User: A threonine on a proline-rich loop marks the site on this target, a DUF2325 domain-containing protein from Planctomycetota.

The target sequence is MSNKRNILVIGEIDRSGFSRIRDWLHQIAPAATVRISKGFDGTSGVHDERLEKSFVDPDVIVVCQSWSDEFSAGEVALALGRWPLALWVCCYGAWCASDGRTRSTWPISVRVPVDEAECRLNHVWQVLTQQRGEPLPLTASRDEAFAFDHCLTPPVARP

The starting 89-residue minibinder is MGKRLTFVSKDGKITAQAQEYLNKDPGKRPKLVVNQKISDDDTHIYELIVDKDTGEYKSYAVSLKDDERKPPSEEILKILLSIYKKYKQ

Computed backbone of the complex, before any changes:
């Protein structure tokens, strides 16, 4: 009741490849405060006075990456260092899936193909809002990330 | 989710954050995740993941350019563990 979660969304989320991520955001909207920006601070952006006045550390950061070079490794490193405790998910589009540049920009635990991202987001949300399962840490290995995505615990009506 | 705390070293050079994660599943215990930013090396992510009750932990460093993770240096690990000790107080 008192705990709406803060979600920061980065990227061009209106692109057609991200329709499932937009659907997910609508599903969780009653329990979330969502802020959307096309890029990380500063040069990509713009600026919304509301972000400056009321910015709060996000609980979840969803990055919708449309192309391999959309975010530089330096930008990503700074953002991960700014919010290291947020639960990060980088949903990358099909154009990034076979491109090694996306692999060299994001930790393996963070990057997910866009068509699998809703599942990852549901598990992240479950950890945050229902305290079920363990968070996937930023340093998780490929095997740990795979296990996180496949250890399904559907929402329980109640314990 | 449990409480979140931020710690800054006395000289201001090291900032770390700790977040407790509660777990309602049978047989599971709370974990504390501690992440650290060191101002003179921002190319790595440093984490300490500690069982809050027993103090057993795992700690790793990951470079953004490398899929393999490594243990953090002894110096970094001491910092991460000192934050955990302060969190327990």
């Amino acid at each position: 009741m008192s705990n709406k979660r803060n979600i920061l969304v980065i990227g061009e989320i209106d692109r057609s490849g991200f329709s499932r991520i937009r659907d997910w955001l609508h599903q969780i909207a009653p329990a979330a405060t969502v802020r959307i920006s096309k890029g990380f601070d500063g040069t990509s952006g713009v600026h919304d006075e509301r972000l400056e006045k009321s910015f709060v550390d996000p609980d979840v950061i969803v990055v919708c990456q449309s192309w391999s070079d959309e975010f530089s490794a330096g930008e990503v490193a700074l953002a991960l260092g700014r919010w290291p405790l947020a639960l990060w998910v980088c949903c990358y589009g099909a154009w990034c899936a076979s491109d090694g540049r996306t692999r060299s920009t994001w930790p393996i635990s963070v990057r997910v193909p866009v068509d699998e991202a809703e599942c990852r987001l549901n598990h992240v949300w479950q950890v945050l809002t229902q305290q079920r399962g363990e968070p996937l840490p930023l340093t998780a290995s490929r095997d740990e990330a795979f296990a996180f995505d496949h250890c399904l615990t559907p929402p329980v009506a109640r314990p | 989710m449990g409480k979140r705390l931020t710690f800054v070293s006395k000289d201001g050079k090291i900032t770390a954050q700790a977040q407790e994660y509660l777990n309602k599943d049978p047989g599971k215990r709370p974990k504390l995740v501690v992440n650290q930013k060191i101002s003179d090396d921002d190319t790595h992510i440093y984490e300490l993941i500690v069982d809050k009750d027993t103090g057993e932990y795992k700690s790793y460093a990951v470079s953004l350019k490398d899929d393999e993770r490594k243990p953090p240096s002894e110096e970094i690990l001491k910092i991460l563990l000192s934050i955990y000790k302060k969190y327990k107080q």

How do they meet?

Advisor: That threonine, the target's Thr139, touches the binder's Glu47, Tyr60, Val62 and Arg69. Other binder residues cover target Pro84 and Leu85 and reach the stretch from Gln131 to Pro135. All structures and binding effects here come from structure prediction, not laboratory measurement. Each round is compared with the template, the best design so far.

User: What does K31N/V62H do?

Advisor: Predicted affinity falls sharply. In the binder's strands, Lys31 forms a salt bridge with target Glu134, and Val62 rests against target Thr139. The variant cannot be placed reliably, so its contacts offer no explanation.

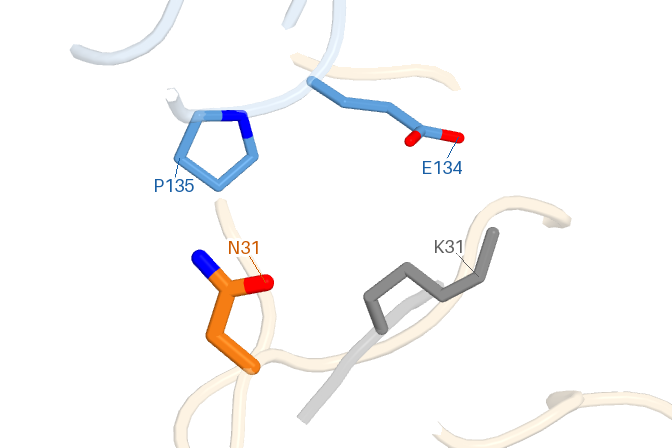
K31N is overlaid on the earlier pose near target Glu134 and Pro135, with the old side chain gray, the new one orange and target residues blue. Throughout, dashed lines are the polar contacts of just the one model drawn; a bond that most other predictions lack is treated as absent in the text.

User: And N23A/I49E?

Advisor: It ranks far worse. Binder position 23 loses its hydrogen bond to the backbone of target Gly133, position 49 leaves target Pro137, and the binder shifts. Alanine's side chain cannot hydrogen-bond, and glutamate poorly matches a nonpolar proline ring, so either substitution could be responsible.

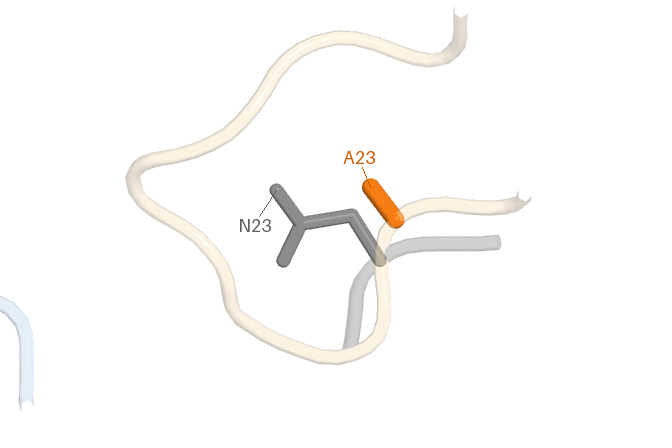
N23A is shown with the old binder overlaid on the new pose.

User: What about D25Y/K65R?

Advisor: The modelled interaction gets weaker. The binder's loop residue Asp25 pairs with target Arg132 and bonds to the Gly133 backbone. Tyrosine trades these for contact with target Val127 in a shifted pose. Binder position 65 only grazes target Ser104 with either side chain.

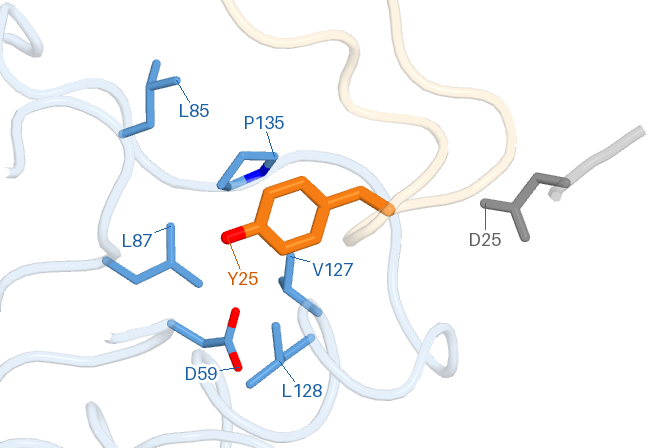
D25Y appears with target residues including Leu85, Val127 and Pro135.

User: How does D67N fare?

Advisor: Predicted affinity rises, and this becomes the template. The binder's loop gives up a salt bridge with target Arg111, but Asn67 settles against target Ser104 and Ile108, while binder Leu64 and Lys65 gain backbone hydrogen bonds to that serine. A neutral amide may let the loop sit closer.

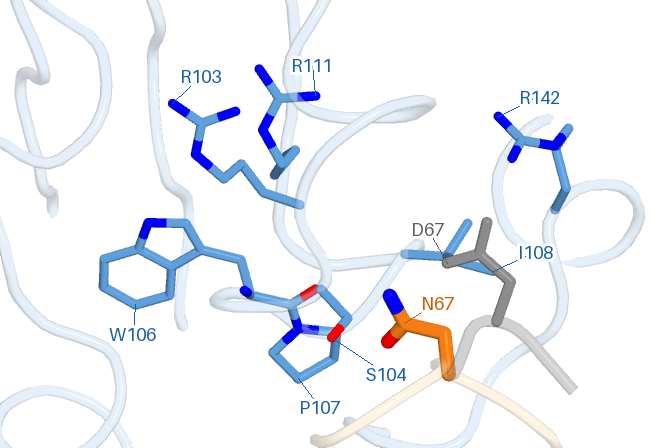
D67N is shown among target Ser104, Pro107, Ile108 and Arg111.

User: What happens with L22Y?

Advisor: This is expected to be a much weaker binder. Leu22, on the binder's second strand, lies against target Gln131, whereas tyrosine finds no lasting partner. The pose moves, and binder Arg4 and Gln17 leave target Leu85.

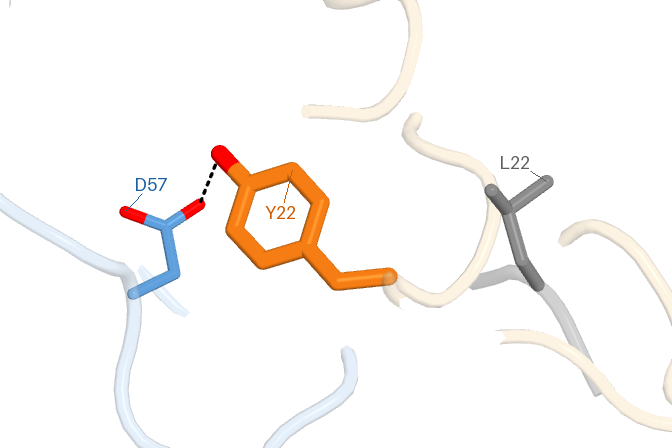
L22Y appears in the new pose with target Asp57.

User: And N23D/E47K/R69Q?

Advisor: It ranks far worse, with no dependable pose. The template's Asn23 bonds to target Gly133, its Glu47 to target Leu138 and Thr139, and its Arg69 to target Thr139 and Glu144. All three substitutions alter charge, and this round cannot separate them.

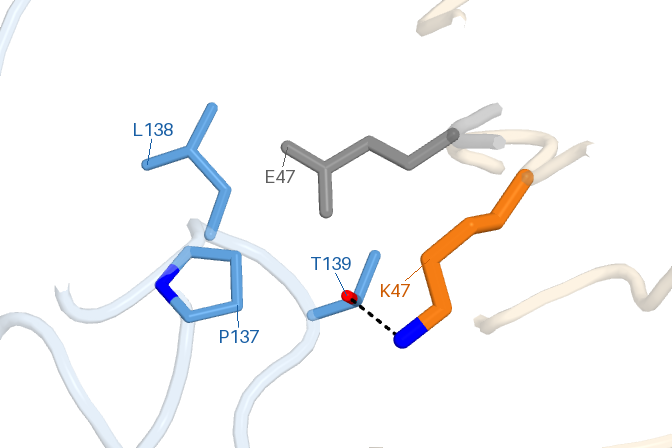
E47K is shown beside target Pro137, Leu138 and Thr139.

User: What does L22H give?

Advisor: Predicted affinity falls steeply. Like tyrosine, histidine loses contact with target Gln131 as the binder shifts, and binder Tyr21 also loses its bond to the target's Leu85 backbone. Both results suggest that leucine fits here better than a flat, more polar ring.

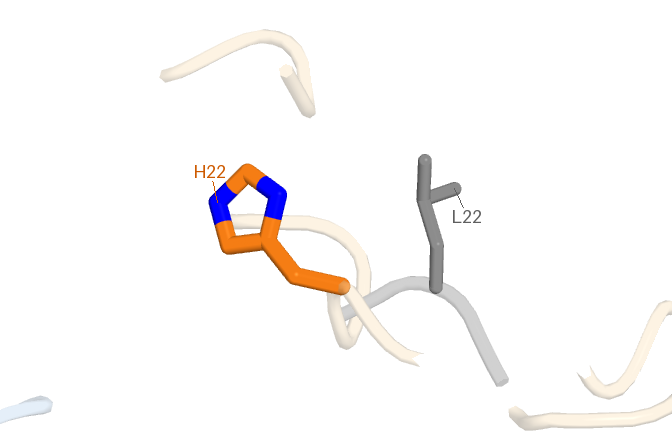
L22H is shown with the old binder superimposed on the new pose.

User: How about Y60L/K65L/R69H?

Advisor: The modelled interaction gets much weaker. Binder Leu60 still touches target Thr139, and binder Leu65 keeps the backbone bond to target Ser104. The binder's His69 bonds to the target backbone at Thr139 and Ala140 but lacks the salt bridge to Glu144. With so much retained, the contacts do not clearly explain the drop.

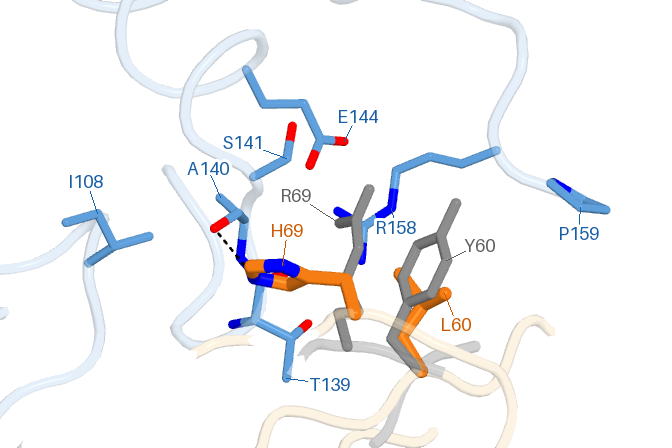
R69H and Y60L appear with target Thr139, Ala140, Glu144 and Arg158.

User: What follows from R4Y/K65T?

Advisor: The pair is expected to reduce affinity greatly. Binder Tyr4 touches target Leu85 as arginine does, but binder positions 64 and 65 lose their backbone bonds to target Ser104. Binder Asp25 also loses its salt bridge with target Arg132. Neither substitution can be singled out.

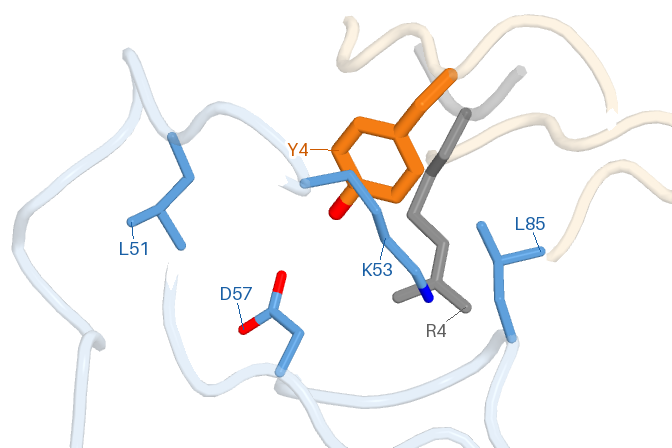
R4Y is shown near target Lys53, Asp57 and Leu85.

User: And E47K alone?

Advisor: Predicted affinity falls sharply. Glu47, on the binder's fourth strand, hydrogen-bonds to the target's Leu138 and Thr139 backbone and to the threonine's hydroxyl. Lysine's side chain cannot accept hydrogen bonds, which plausibly explains why no reliable pose emerges.

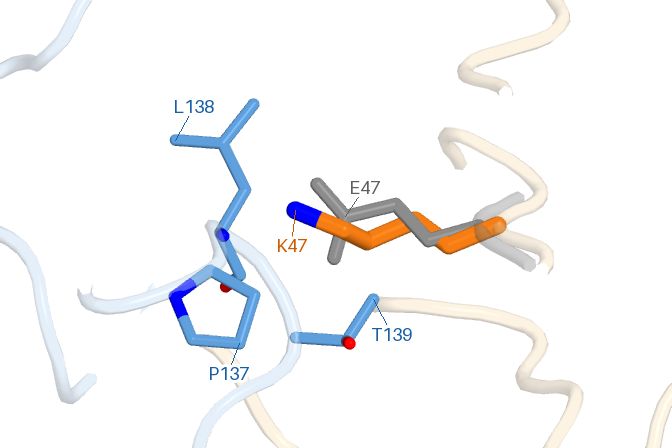
E47K is overlaid on the earlier pose beside target Pro137, Leu138 and Thr139.

User: What does P30V/N35V/V62M do?

Advisor: The modelled interaction gets stronger, and all three join the template. In a shifted pose, binder position 35 moves from target Pro84 to the helix residues Leu80 and Gly81. The longer Met62 of the binder reaches target Pro107 as well as Thr139, while binder position 30 remains without a steady contact. Better nonpolar packing may contribute, as may a new salt bridge from binder Arg29 to target Glu134.

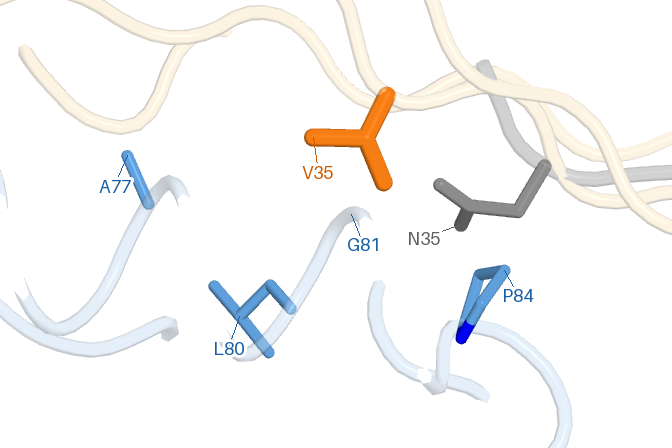
N35V appears with target Ala77, Leu80, Gly81 and Pro84.

User: How does D40E/T43H/R69F compare?

Advisor: It ranks far worse. Binder position 40 stays at the fringe, and position 43 stays on target Ala77. Binder Phe69 exchanges arginine's polar links to target Thr139 and Glu144 for contact with Pro159, and binder Asn67 loses its bond to target Ile108. The cost cannot be assigned to one substitution.

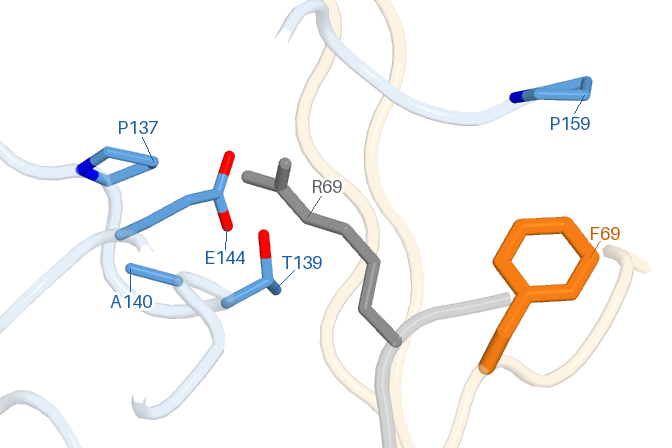
R69F is shown with target Thr139, Glu144 and Pro159.

User: And L64H/R69L?

Advisor: A much weaker binder is expected. In the binder's loop, His64 keeps leucine's contact with target Pro107, while Leu69 leaves target Thr139 and Glu144 and merely brushes Arg158. Binder Val33, Val35 and Asn67 also lose packing, so the effect may be spread across the interface.

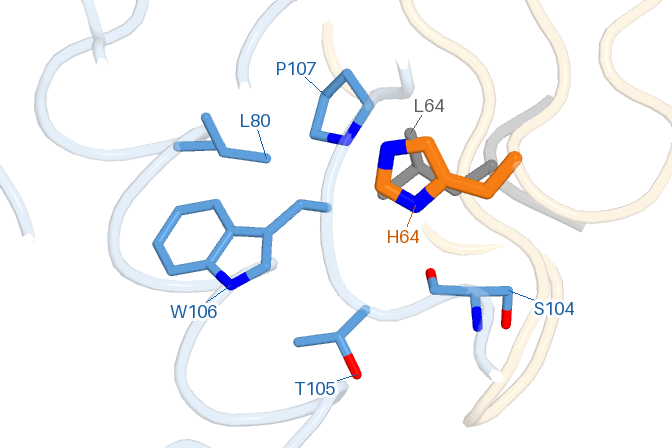
L64H appears near target Leu80, Ser104 and Pro107.

User: What about E47R/K65L?

Advisor: Predicted affinity falls a long way, and no trustworthy pose remains. The template's Lys65 hardly meets target Ser104, whereas its Glu47 bonds to target Leu138 and Thr139. Given E47K alone, the charge reversal is the likelier cause.

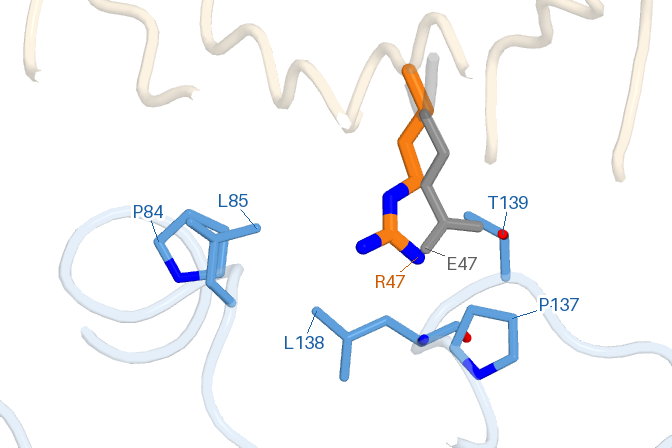
E47R is shown with target Leu85, Pro137, Leu138 and Thr139.

User: What comes of K24E/K31Q/N67S?

Advisor: Predicted affinity is about unchanged, so the template stays. Binder Glu24 gains a bond to the target's Gly133 backbone, and binder Gln31 remains on target Leu85. Binder Ser67 loses asparagine's bonds to target Trp106 and Ile108, and binder Glu47 loses its bonds to the target backbone. Gains and losses may offset each other.

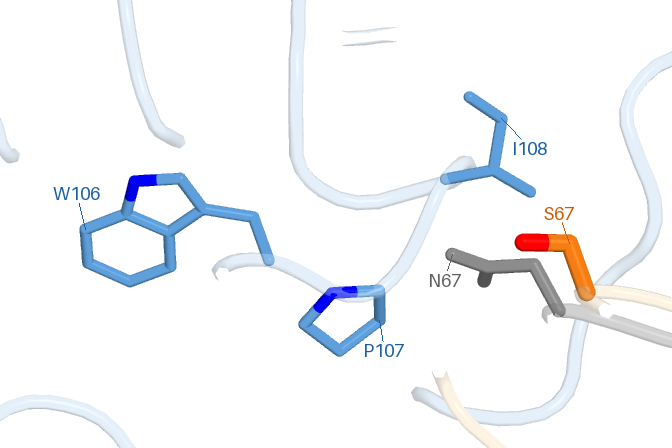
N67S appears beside target Trp106, Pro107 and Ile108.

User: And P26K/K31R?

Advisor: These substitutions are expected to enhance affinity, and both enter the template. On the binder's third strand, Arg31 keeps lysine's contact with target Leu85 and adds a hydrogen bond to its backbone, while Lys26 only skims target Glu134. Binder Leu22 and Asn23 regain target Gln131 and Gly133. Arginine's reach and hydrogen-bond donors may help, though its effect is not isolated.

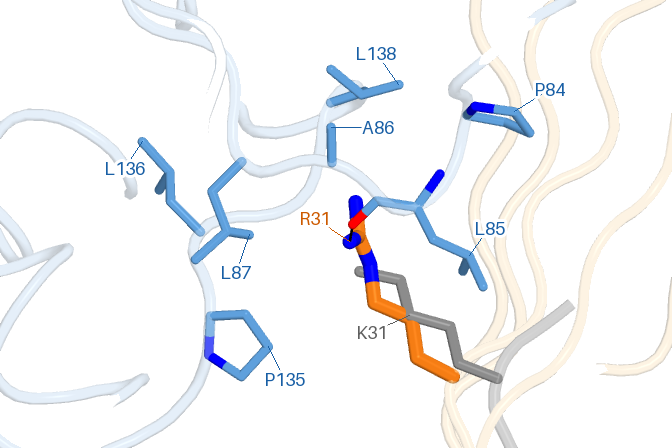
K31R is shown among target Pro84, Leu85, Ala86 and Pro135.

User: How does K26M/I45Q do?

Advisor: It ranks worse. Binder Met26 now lies against target Glu134, but binder Gln45 touches only target Leu138, where isoleucine also covers Thr139. Binder Glu47 loses packing against that leucine too. A polar amide may suit this patch poorly, although both substitutions could matter.

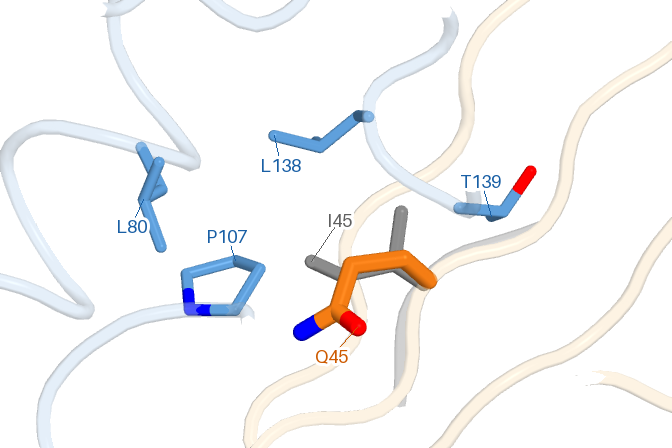
I45Q appears with target Leu80, Pro107, Leu138 and Thr139.

User: What does Q17A/R69A give?

Advisor: It ranks about level, leaving the template in place. Binder Ala17 keeps target Leu85 but loses Pro84. Binder Ala69 touches target Ser141 instead of bonding to Thr139 and Glu144. Those bonds therefore look dispensable, and the earlier drops involving position 69 may reflect bulkier replacements or the accompanying substitutions.

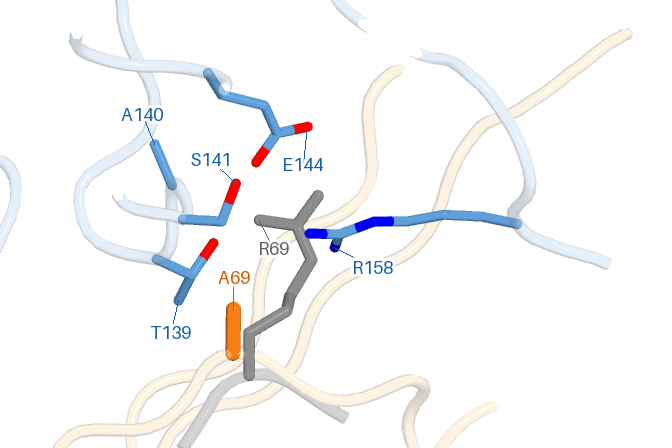
R69A is shown near target Thr139, Ser141 and Glu144.

User: Which design is best overall, and what does this target want?

Advisor: The design with P26K/P30V/K31R/N35V/V62M/D67N ranks far better than the start and has a confidently predicted interface.

Its sequence is MGKRLTFVSKDGKITAQAQEYLNKDKGKRVRLVVVQKISDDDTHIYELIVDKDTGEYKSYAMSLKDNERKPPSEEILKILLSIYKKYKQ

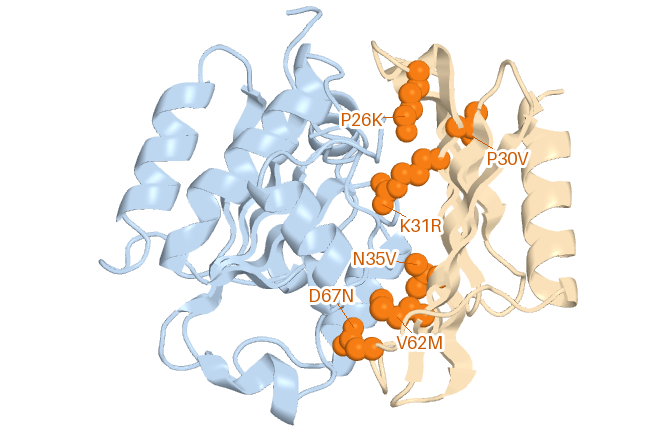
The final complex shows the target in pale blue and the binder in pale orange, with side chains that differ from the start as orange spheres.

The predictions favor glutamate at binder position 47, facing target Leu138 and Thr139, leucine at 22 against target Gln131, and neutral asparagine at 67 beside target Trp106 to Ile108. Single substitutions support each choice.

Combined rounds point more tentatively to nonpolar binder side chains at 35, 45 and 62, covering target Leu80, Leu138 and Pro107, and to arginine at 31, reaching the target's Leu85 backbone. The predictions argue against a positive charge at binder position 47 or a polar ring at 22. Binder position 69 appears to accept arginine or alanine, while other replacements there occur only in combinations predicted to bind much more weakly.